Biochemist: The target is an alpha 1,4-glycosyltransferase domain-containing protein from Acetobacteraceae.

Target sequence: MIFQTFYEGCLGPQELACLTSFIKNGHHVIVYSYSHESLPPFLTGRDAREIMNKEKLFALDSGYHKGSYAIFADIFRWELLKQKGGIWIDTDVMCISENWPQSDIFFGYQDSKIINNAVMKFPAGHPLVAEAAEIAHTLGGHCEWGETGPLLLTSLVNKYNLHKYALPEDVFYPAQFWWARNIREEAVSHDKIDEFRRLGSVCIHLWNECLRTDRIDKNSFPQTESLLHHLLKQYNMLAFYEDYAMKMTLRMLLGCH

Starting minibinder: MARRYNLRGITRREAEELADYLFERFLRIHGAPEDPEALEELRRRFRAAFFEVVREELESQRR

Backbone model:
């Protein structure tokens, strides 16, 4: 299947591993970026200018999330789905299955109440997506954190009566957001990934937002036998984190920062 | 005081010598694997990372 995302800046090991996991499961990933020529050659880069003019690019200019493109990425997500349709994934989604939902529209519950927007499929020009894009553009950089993401999607799914396309929690969000630290730090059985697959899970969300809020370095090497460590071993992706750790140590030793 | 290396104009031989020196420091910080094959693989990967960091730093110093 073809998956789409946006990323601006230097891809860290978490982003590299998550995007590569889709390729390792026989899928194709398109990464939109304003610097798409700088993407690793194993990723398919597209010019983000195809979707939104670069002059609209912004990072948050204050608060805890200063310097983050996350609000812009939310706007880009809705505009991409409006213009192109297809499947959106966040860059902190780890693929664990070749066999994804085949419906024309899908998204998933993260819990009993909230529909998360880390994984979404819509046809181009769908009314929900067109309204979401309009609201996101109107709010711009002045919105509260999350106003253009899960809460917006949940509200619009209610408005458009689209709950029949909302998949159970186990499909996209088998690891809960309060496990964000545990995904990388708590030892689990090597069978855990297959347990998720038996429940119908096709991916695991790593909850980058929760890590950032708790001041956990998403790019640090995971604890041995953690869920993330098992995923990296299974897909032969440990090198992304090892090489990053080596480079950070090298920069420290060379006095480069 | 922070250790700082002048990377501008570094020769390949000088870079290789620096990489070997820093690898020994890296091992003192993180420990060395006991398996000789794992140690040589770690050295090879460390050298590759070193040259990538040097290239990136030299590119960042361009006009």
């Amino acid at each position: 299947m073809i998956f789409q995302t946006f990323y601006e800046g230097c891809l860290g090991p978490q982003e590299l591993a998550c995007l590569t996991s889709f390729i390792k499961n026989g899928h194709h990933v398109i990464v939109y970026s304003y610097s798409h020529e700088s993407l690793p050659p194993f990723l398919t880069g597209r010019d983000a200018r195809e979707i939104m003019n670069k002059e609209k690019l912004f990072a948050l200019d204050s608060g805890y999330h200063k310097g983050s493109y996350a609000i812009f990425a939310d706007i880009f997500r809705w505009e991409l789905l409006k213009q192109k349709g297809g499947i959106w994934i966040d860059t902190d989604v780890m693929c664990i299955s070749e066999n994804w939902p085949q419906s024309d529209i899908f998204f998933g519950y993260q819990d009993s109440k909230i529909i998360n927007n880390a994984v979404m499929k819509f046809p181009a020009g769908h009314p929900l997506v067109a309204e979401a894009a309009e609201i996101a553009h109107t709010l711009g950089g002045h919105c509260e954190w999350g106003e253009t993401g899960p809460l917006l999607l949940t509200s619009l799914v209610n408005k458009y009566n689209l709950h029949k396309y909302a998949l159970p929690e186990d499909v996209f969000y088998p690891a809960q957001f309060w496990w964000a630290r545990n995904i990388r730090e708590e030892a689990v059985s090597h069978d855990k990934i297959d347990e998720f697959r038996r429940l119908g899970s096709v991916c695991i969300h790593l909850w980058n937002e929760c890590l950032r809020t708790d001041r956990i370095d998403k790019n640090s090497f995971p604890q041995t036998e953690s869920l993330l460590h098992h995923l990296l071993k299974q897909y032969n992706m440990l090198a992304f984190y090892e090489d990053y750790a080596m480079k950070m140590t090298l920069r420290m030793l060379l006095g480069c920062h | 005081m922070a250790r700082r290396y002048n990377l501008r104009g570094i020769t390949r031989r000088e870079a290789e010598e620096l990489a070997d020196y820093l690898f020994e420091r890296f091992l003192r910080i993180h420990g060395a694997p006991e398996d000789p094959e794992a140690l040589e693989e770690l050295r090879r990967r460390f050298r590759a990372a070193f040259f990538e960091v040097v290239r990136e730093e030299l590119e960042s110093q361009r006009r």

Structural biologist: Every structure and outcome here is computed, so the verdicts reflect predictions rather than measured affinities.

Biochemist: Is Leu7Trp/Glu57Ser likely to make the binder stickier?

Structural biologist: No, it is predicted to be less sticky, so the starting design remains our template. There, loop residue Leu7 grazes the target's Leu254, and Glu57 in helix 2 rests against the target's Cys256. The mutant has no reliable modelled placement. Tryptophan may crowd the loop, or serine may be too short to cover the cysteine.

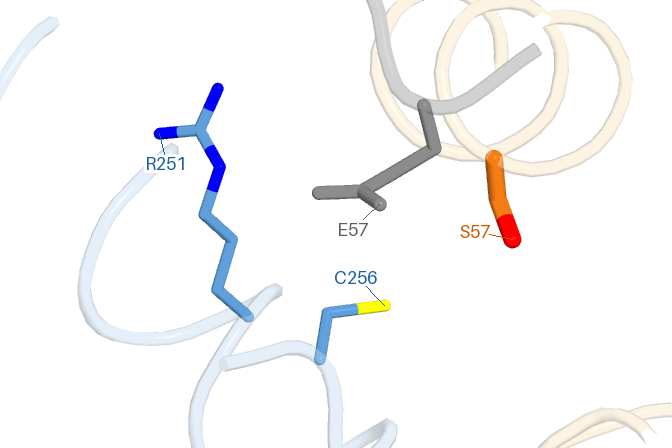
Glu57Ser is shown near the target's Arg251 and Cys256, with the old side chain gray, the new one orange and target residues blue. Here and below, any dashes link polar atoms that lie close in one sampled model; the text counts only contacts that most of the models share.

Biochemist: Does Tyr5Phe improve binding?

Structural biologist: No, predicted binding is neither better nor worse, and Tyr5 stays. Either ring at this loop position lies against the target's Leu254, and both versions make a backbone-to-backbone hydrogen bond with it. The tyrosine hydroxyl therefore seems dispensable.

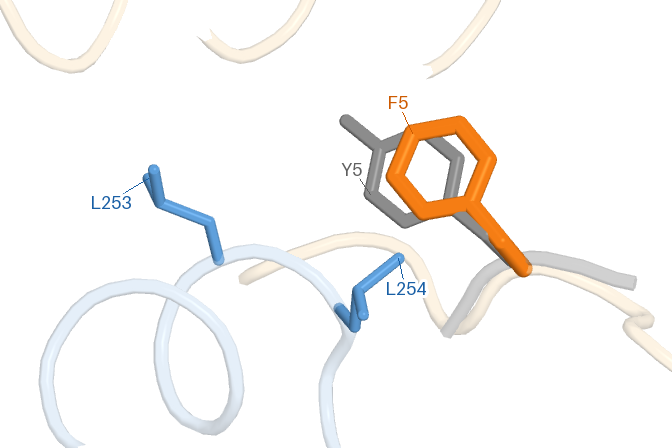
Tyr5Phe is shown with the target's Leu253 and Leu254.

Biochemist: Is binding diminished in Leu18Ile/Leu42Ile?

Structural biologist: No, it is predicted to be about the same, and the template stands. Position 18 in helix 1 only brushes the target's Leu254 with either side chain. In helix 2, Leu42 packs against the target's Met246, whereas Ile42 hardly reaches it. Both mutations preserve size and hydrophobicity, which may explain the tolerance.

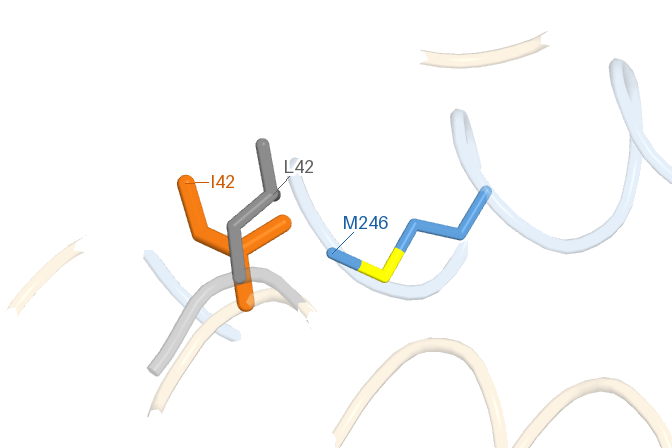
Leu42Ile is shown beside the target's Met246.

Biochemist: Should Phe46Ile/Val53Phe make it stickier?

Structural biologist: No, it is expected to be far less sticky, and we drop both mutations. In the template's helix 2, Phe46 covers the target's Leu250, while Val53 nestles among the target's Lys247, Leu250 and Arg251. The mutant cannot be docked with confidence. Shrinking one side chain while enlarging the other plausibly spoils the fit around that leucine, though either could be responsible.

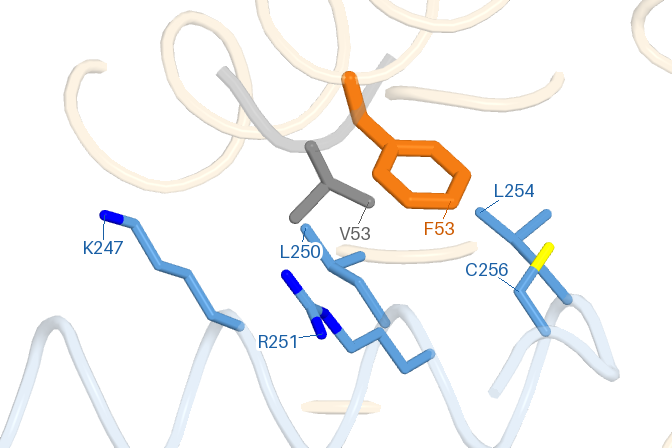
Val53Phe is shown among the target's Lys247, Leu250, Arg251, Leu254 and Cys256.

Biochemist: Would Glu52Pro be an improvement?

Structural biologist: No, the prediction is a regression, so Glu52 stays. That glutamate lies against the target's Lys247 and forms a salt bridge with it. With proline, no dependable complex emerges. Proline removes the charge and lacks the backbone NH that a helix needs, so it may also distort helix 2.

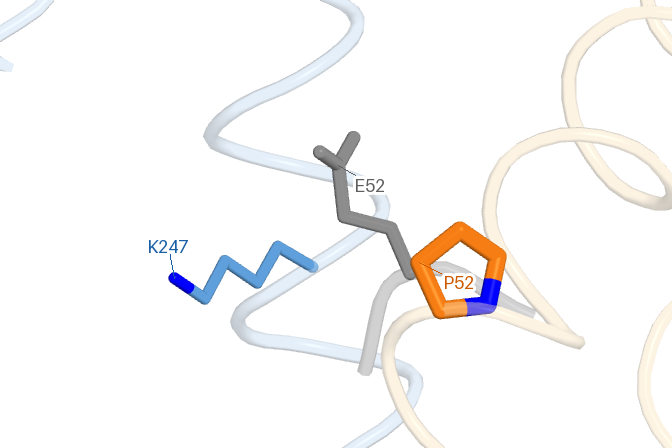
Glu52Pro is shown next to the target's Lys247.

Biochemist: Does Leu22Tyr/Arg25Ile weaken binding?

Structural biologist: Yes, predicted binding is diminished, and we keep the template. Both positions are in helix 1, where Leu22 meets the target's Leu253 and Leu254, and Arg25 leans on that same Leu253. The mutant's position on the target is uncertain. Tyrosine may be too bulky against those leucines, or branched isoleucine may substitute poorly for a long, flexible side chain.

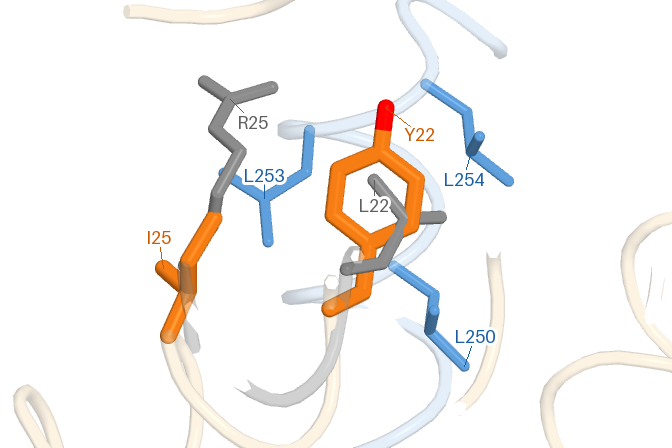
Leu22Tyr and Arg25Ile are shown with the target's Leu250, Leu253 and Leu254.

Biochemist: Is Leu42Val likely to be stickier?

Structural biologist: Yes, it is predicted to be stickier, and it becomes the template. Leucine sits against the target's Met246, while the shorter valine only skims it. The contacts don't explain the gain, particularly since isoleucine also loosens that contact in a double mutant that changes little.

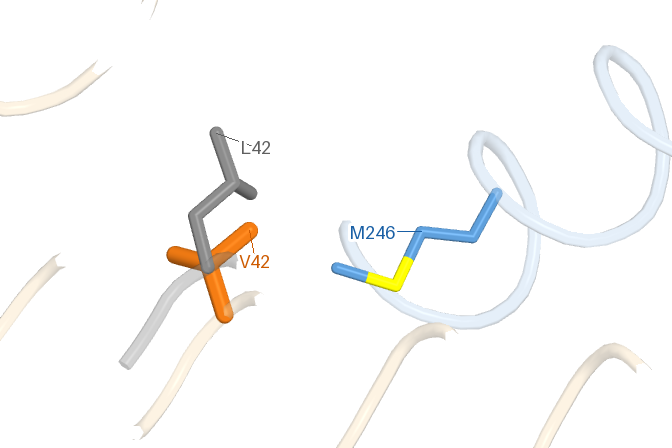
Leu42Val is shown beside the target's Met246.

Biochemist: Does Val42Phe/Phe46Trp improve on that?

Structural biologist: No, computed binding is about level, so we adopt neither. Phe42 restores packing against the target's Met246, and Trp46 reaches the target's Leu253 as well as Leu250. Meanwhile, in helix 1, Leu22 and Arg25 lose their packing with that Leu253, and Phe26 loses its packing with that Met246. The larger rings seem to take over surface that helix 1 already covers.

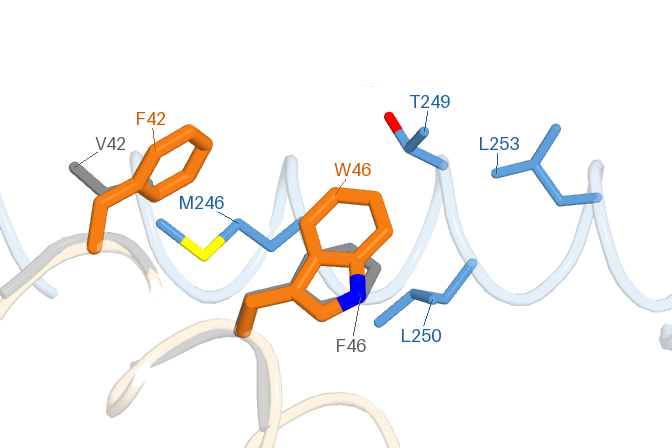
Phe46Trp and Val42Phe are shown with the target's Met246, Thr249, Leu250 and Leu253.

Biochemist: Is binding reduced by Leu7Phe/Phe26Asn?

Structural biologist: Yes, the model predicts weaker binding, and the template holds. Phe7 meets the target's Leu254 more fully than leucine does. However, Phe26 in helix 1 covers the target's Met246 and Thr249, whereas small, polar Asn26 makes no lasting contact. The binder's His30 also loses its hydrogen bond to that threonine. Some packing appears elsewhere, but I suspect the missing ring outweighs it.

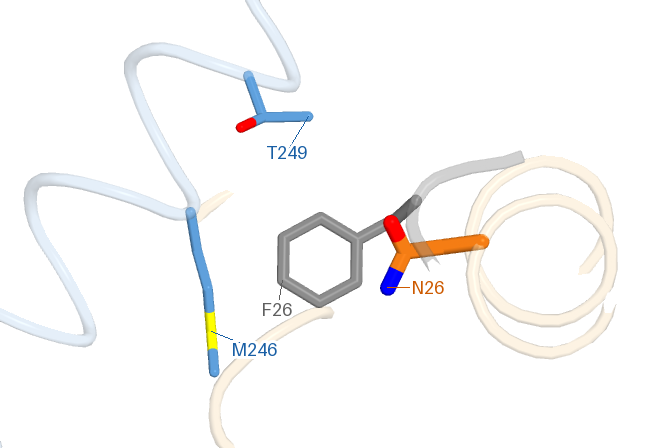
Phe26Asn is shown with the target's Met246 and Thr249.

Biochemist: Would Val42Phe alone make the binder stickier?

Structural biologist: No, it is predicted to be much less sticky, so Val42 remains. Valine's light touch on the target's Met246 gives way to a complex that cannot be modelled reliably. Because the same phenylalanine is tolerated alongside Trp46, its effect apparently depends on other binder residues.

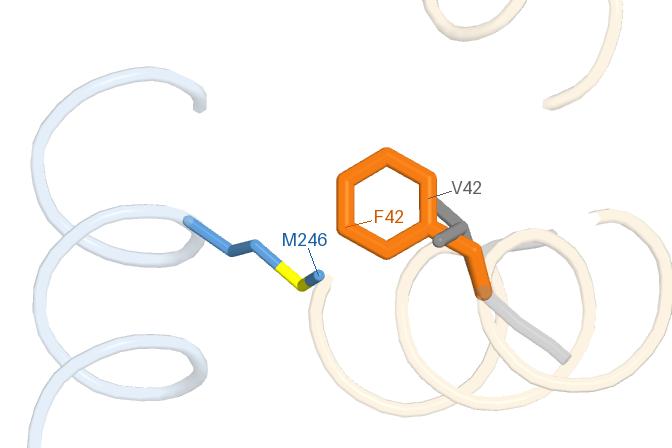
Val42Phe is shown near the target's Met246.

Biochemist: Is Tyr5Leu/Glu57Phe an improvement?

Structural biologist: No, it is a predicted regression, and the template is unchanged. Tyr5 lies against the target's Leu254 and hydrogen-bonds to its backbone, whereas Leu5 scarcely touches it. Phe57 contacts the target's Cys256, as glutamate does. Elsewhere, the binder's Phe46 gains packing with the target's Met246, and its Glu52 loses packing with the target's Lys247. The loosened loop is a plausible cause, though this pair cannot establish it.

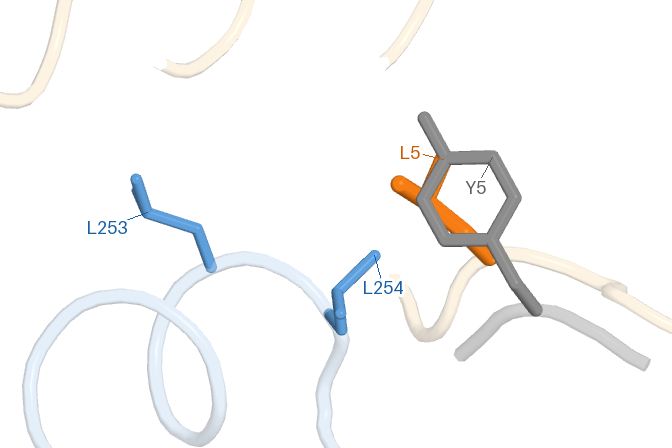
Tyr5Leu is shown with the target's Leu253 and Leu254.

Biochemist: Is binding diminished with Arg4Leu/Ala49Asp?

Structural biologist: Yes, it is expected to fall, so both are discarded. Arg4 in the loop hydrogen-bonds to the backbone of the target's Gly255, which a leucine side chain cannot do, and Leu4 merely grazes the target's Leu253 and Leu254. In helix 2, Ala49 lightly touches the target's Met246, Lys247 and Leu250. Asp49 presses against the first two but brings its negative charge near the target's Asp243. The binder's Tyr5 also loses its backbone hydrogen bond. Charge repulsion and a less anchored loop could both contribute.

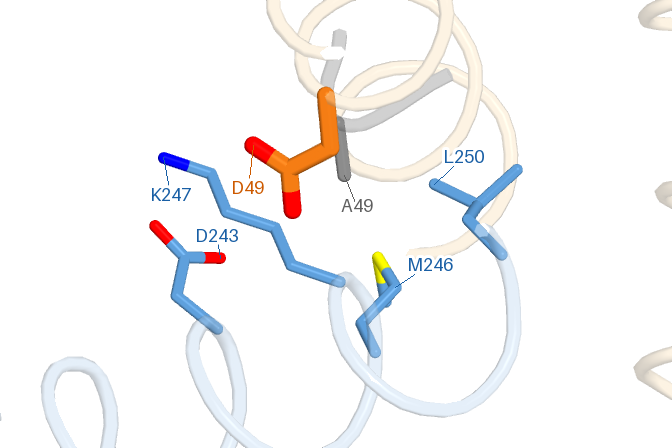
Ala49Asp is shown among the target's Asp243, Met246, Lys247 and Leu250.

Biochemist: Might Val42Ile/Ala49Ile be stickier?

Structural biologist: No, predicted binding is essentially unchanged, and we keep the template. Ile42 packs against the target's Met246, and Ile49 against its Asp243, Met246, Lys247 and Leu250. The binder's Leu22 picks up that Leu250, but Val53 lets go of it, and Glu52 packs less against the lysine. Position 49 evidently has room for an uncharged side chain of this size, though the gains and losses may cancel.

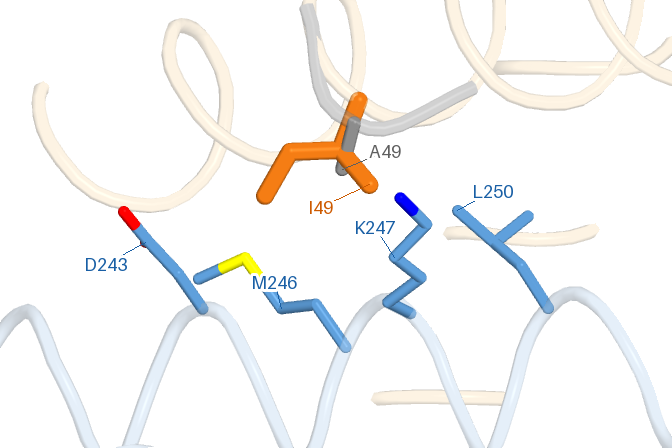
Ala49Ile is shown among the target's Asp243, Met246, Lys247 and Leu250.

Biochemist: Does Tyr5Leu/Glu52Gln improve binding?

Structural biologist: No, it is computed to be a regression, and neither mutation is kept. Leu5 packs against the target's Leu254 here, but without the backbone hydrogen bond. Neutral Gln52 trades the salt bridge with the target's Lys247 for an ordinary hydrogen bond. Both losses may matter, even though the binder's Phe46 gains contact with the target's Met246.

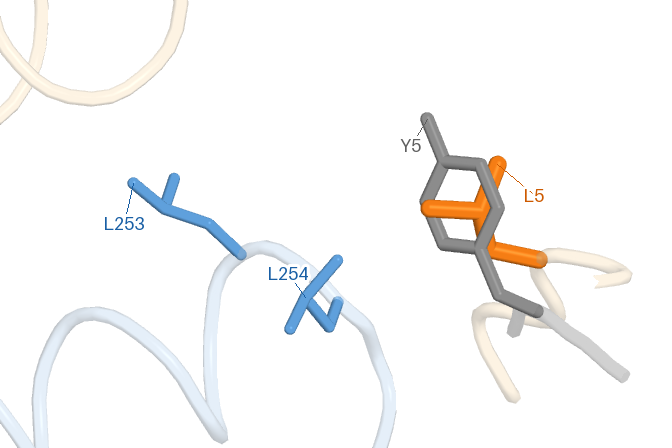
Tyr5Leu is shown beside the target's Leu253 and Leu254.

Biochemist: Does binding suffer with Val42Phe/Phe50Tyr?

Structural biologist: No, it is predicted to be greatly enhanced, and this mutant becomes the template. Where valine only skims the target's Met246, Phe42 packs against both Met246 and Glu242, and the binder's Phe46 now reaches that methionine too. Tyr50, also in helix 2, covers the target's Leu250 and Leu254 just as phenylalanine does. The binder's Tyr5 loses its backbone hydrogen bond, so that bond appears not to be essential.

Since Val42Phe alone fares so poorly, Tyr50 makes the difference when Phe42 is present. Its contacts don't reveal why, and we have no prediction for Phe50Tyr by itself.

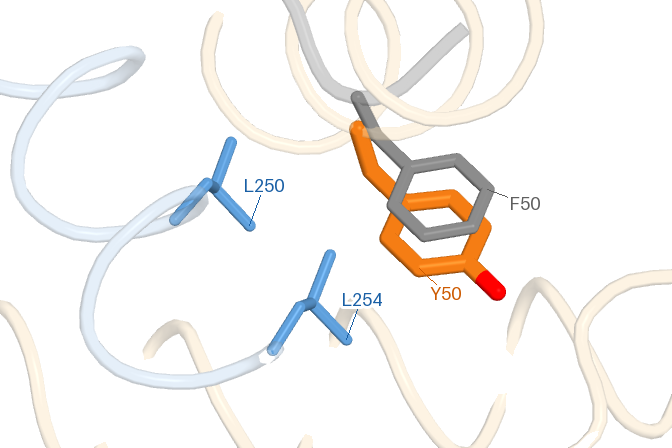
Phe50Tyr is shown with the target's Leu250 and Leu254.

Biochemist: Is Arg25Glu/Glu57Phe likely to make it stickier?

Structural biologist: Yes, it is predicted to be stickier, and both mutations are carried forward. Glu25 rests on the target's Leu253, as arginine does, and Phe57 keeps the contact with the target's Cys256. A ring may suit that fairly nonpolar cysteine better than a carboxylate does. Still, the partners are unchanged, and Phe57 also appears in the mutant with Leu5 that loses ground, so neither mutation can take sole credit.

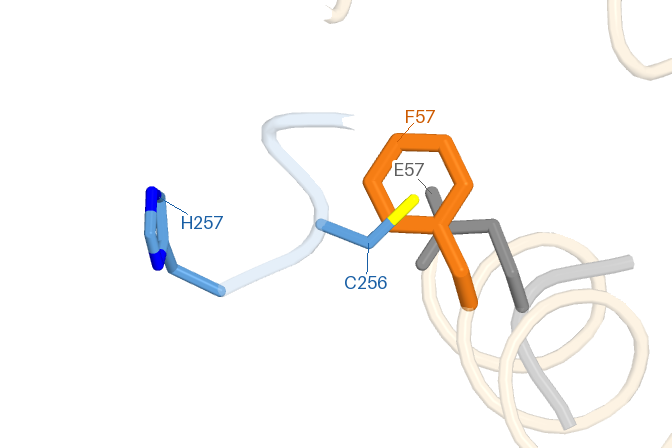
Glu57Phe is shown with the target's Cys256 and His257.

Biochemist: Which design comes out best overall?

Structural biologist: That one, which differs from the start by Arg25Glu/Leu42Phe/Phe50Tyr/Glu57Phe. It has a confidently modelled interface and is predicted to bind far better than the starting design.

Final sequence: MARRYNLRGITRREAEELADYLFEEFLRIHGAPEDPEALEEFRRRFRAAYFEVVREFLESQRR

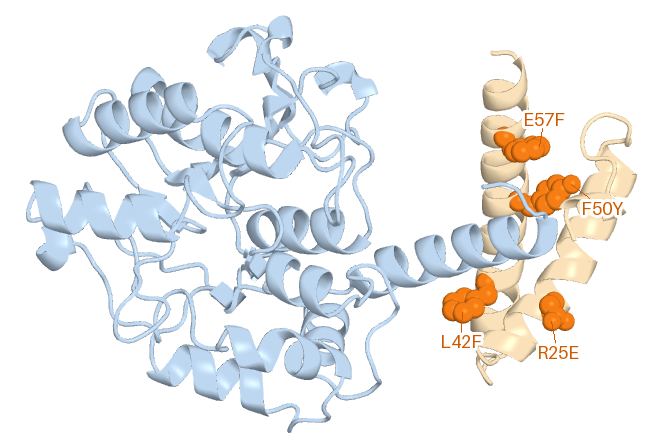
The final complex shows the target in pale blue and the binder in pale orange, with side chains that differ from the start as orange spheres.

Biochemist: What does this target want from a binder?

Structural biologist: The predictions favor hydrophobic cover for its C-terminal helix, especially Met246, Leu250, Leu253 and Leu254. The binder supplies that with aromatic rings at 5, 26 and 46, leucine at 22 and compact valine at 53. Phe42 is favored together with Tyr50, and Glu25 together with Phe57, which covers the target's Cys256.

Around that patch, the favored design complements the target's polar groups. The binder's Arg45 pairs with the target's Glu242 and Asp243, its Glu52 with Lys247 and its Glu56 with Arg251, while its His30 hydrogen-bonds to the target's Thr249. Of these binder positions only 52 is varied, so the others rest on the modelled structure.

The predictions argue against proline at 52 in helix 2, and against Phe42 without a suitable partner mutation. More tentatively, since the evidence comes from double mutants, they disfavor losing the rings at 5, 26 or 46, adding bulk at 22 or 53, and placing an acid at 49 near the target's Asp243. Extra contacts alone need not improve predicted binding, especially when a larger side chain displaces its neighbors.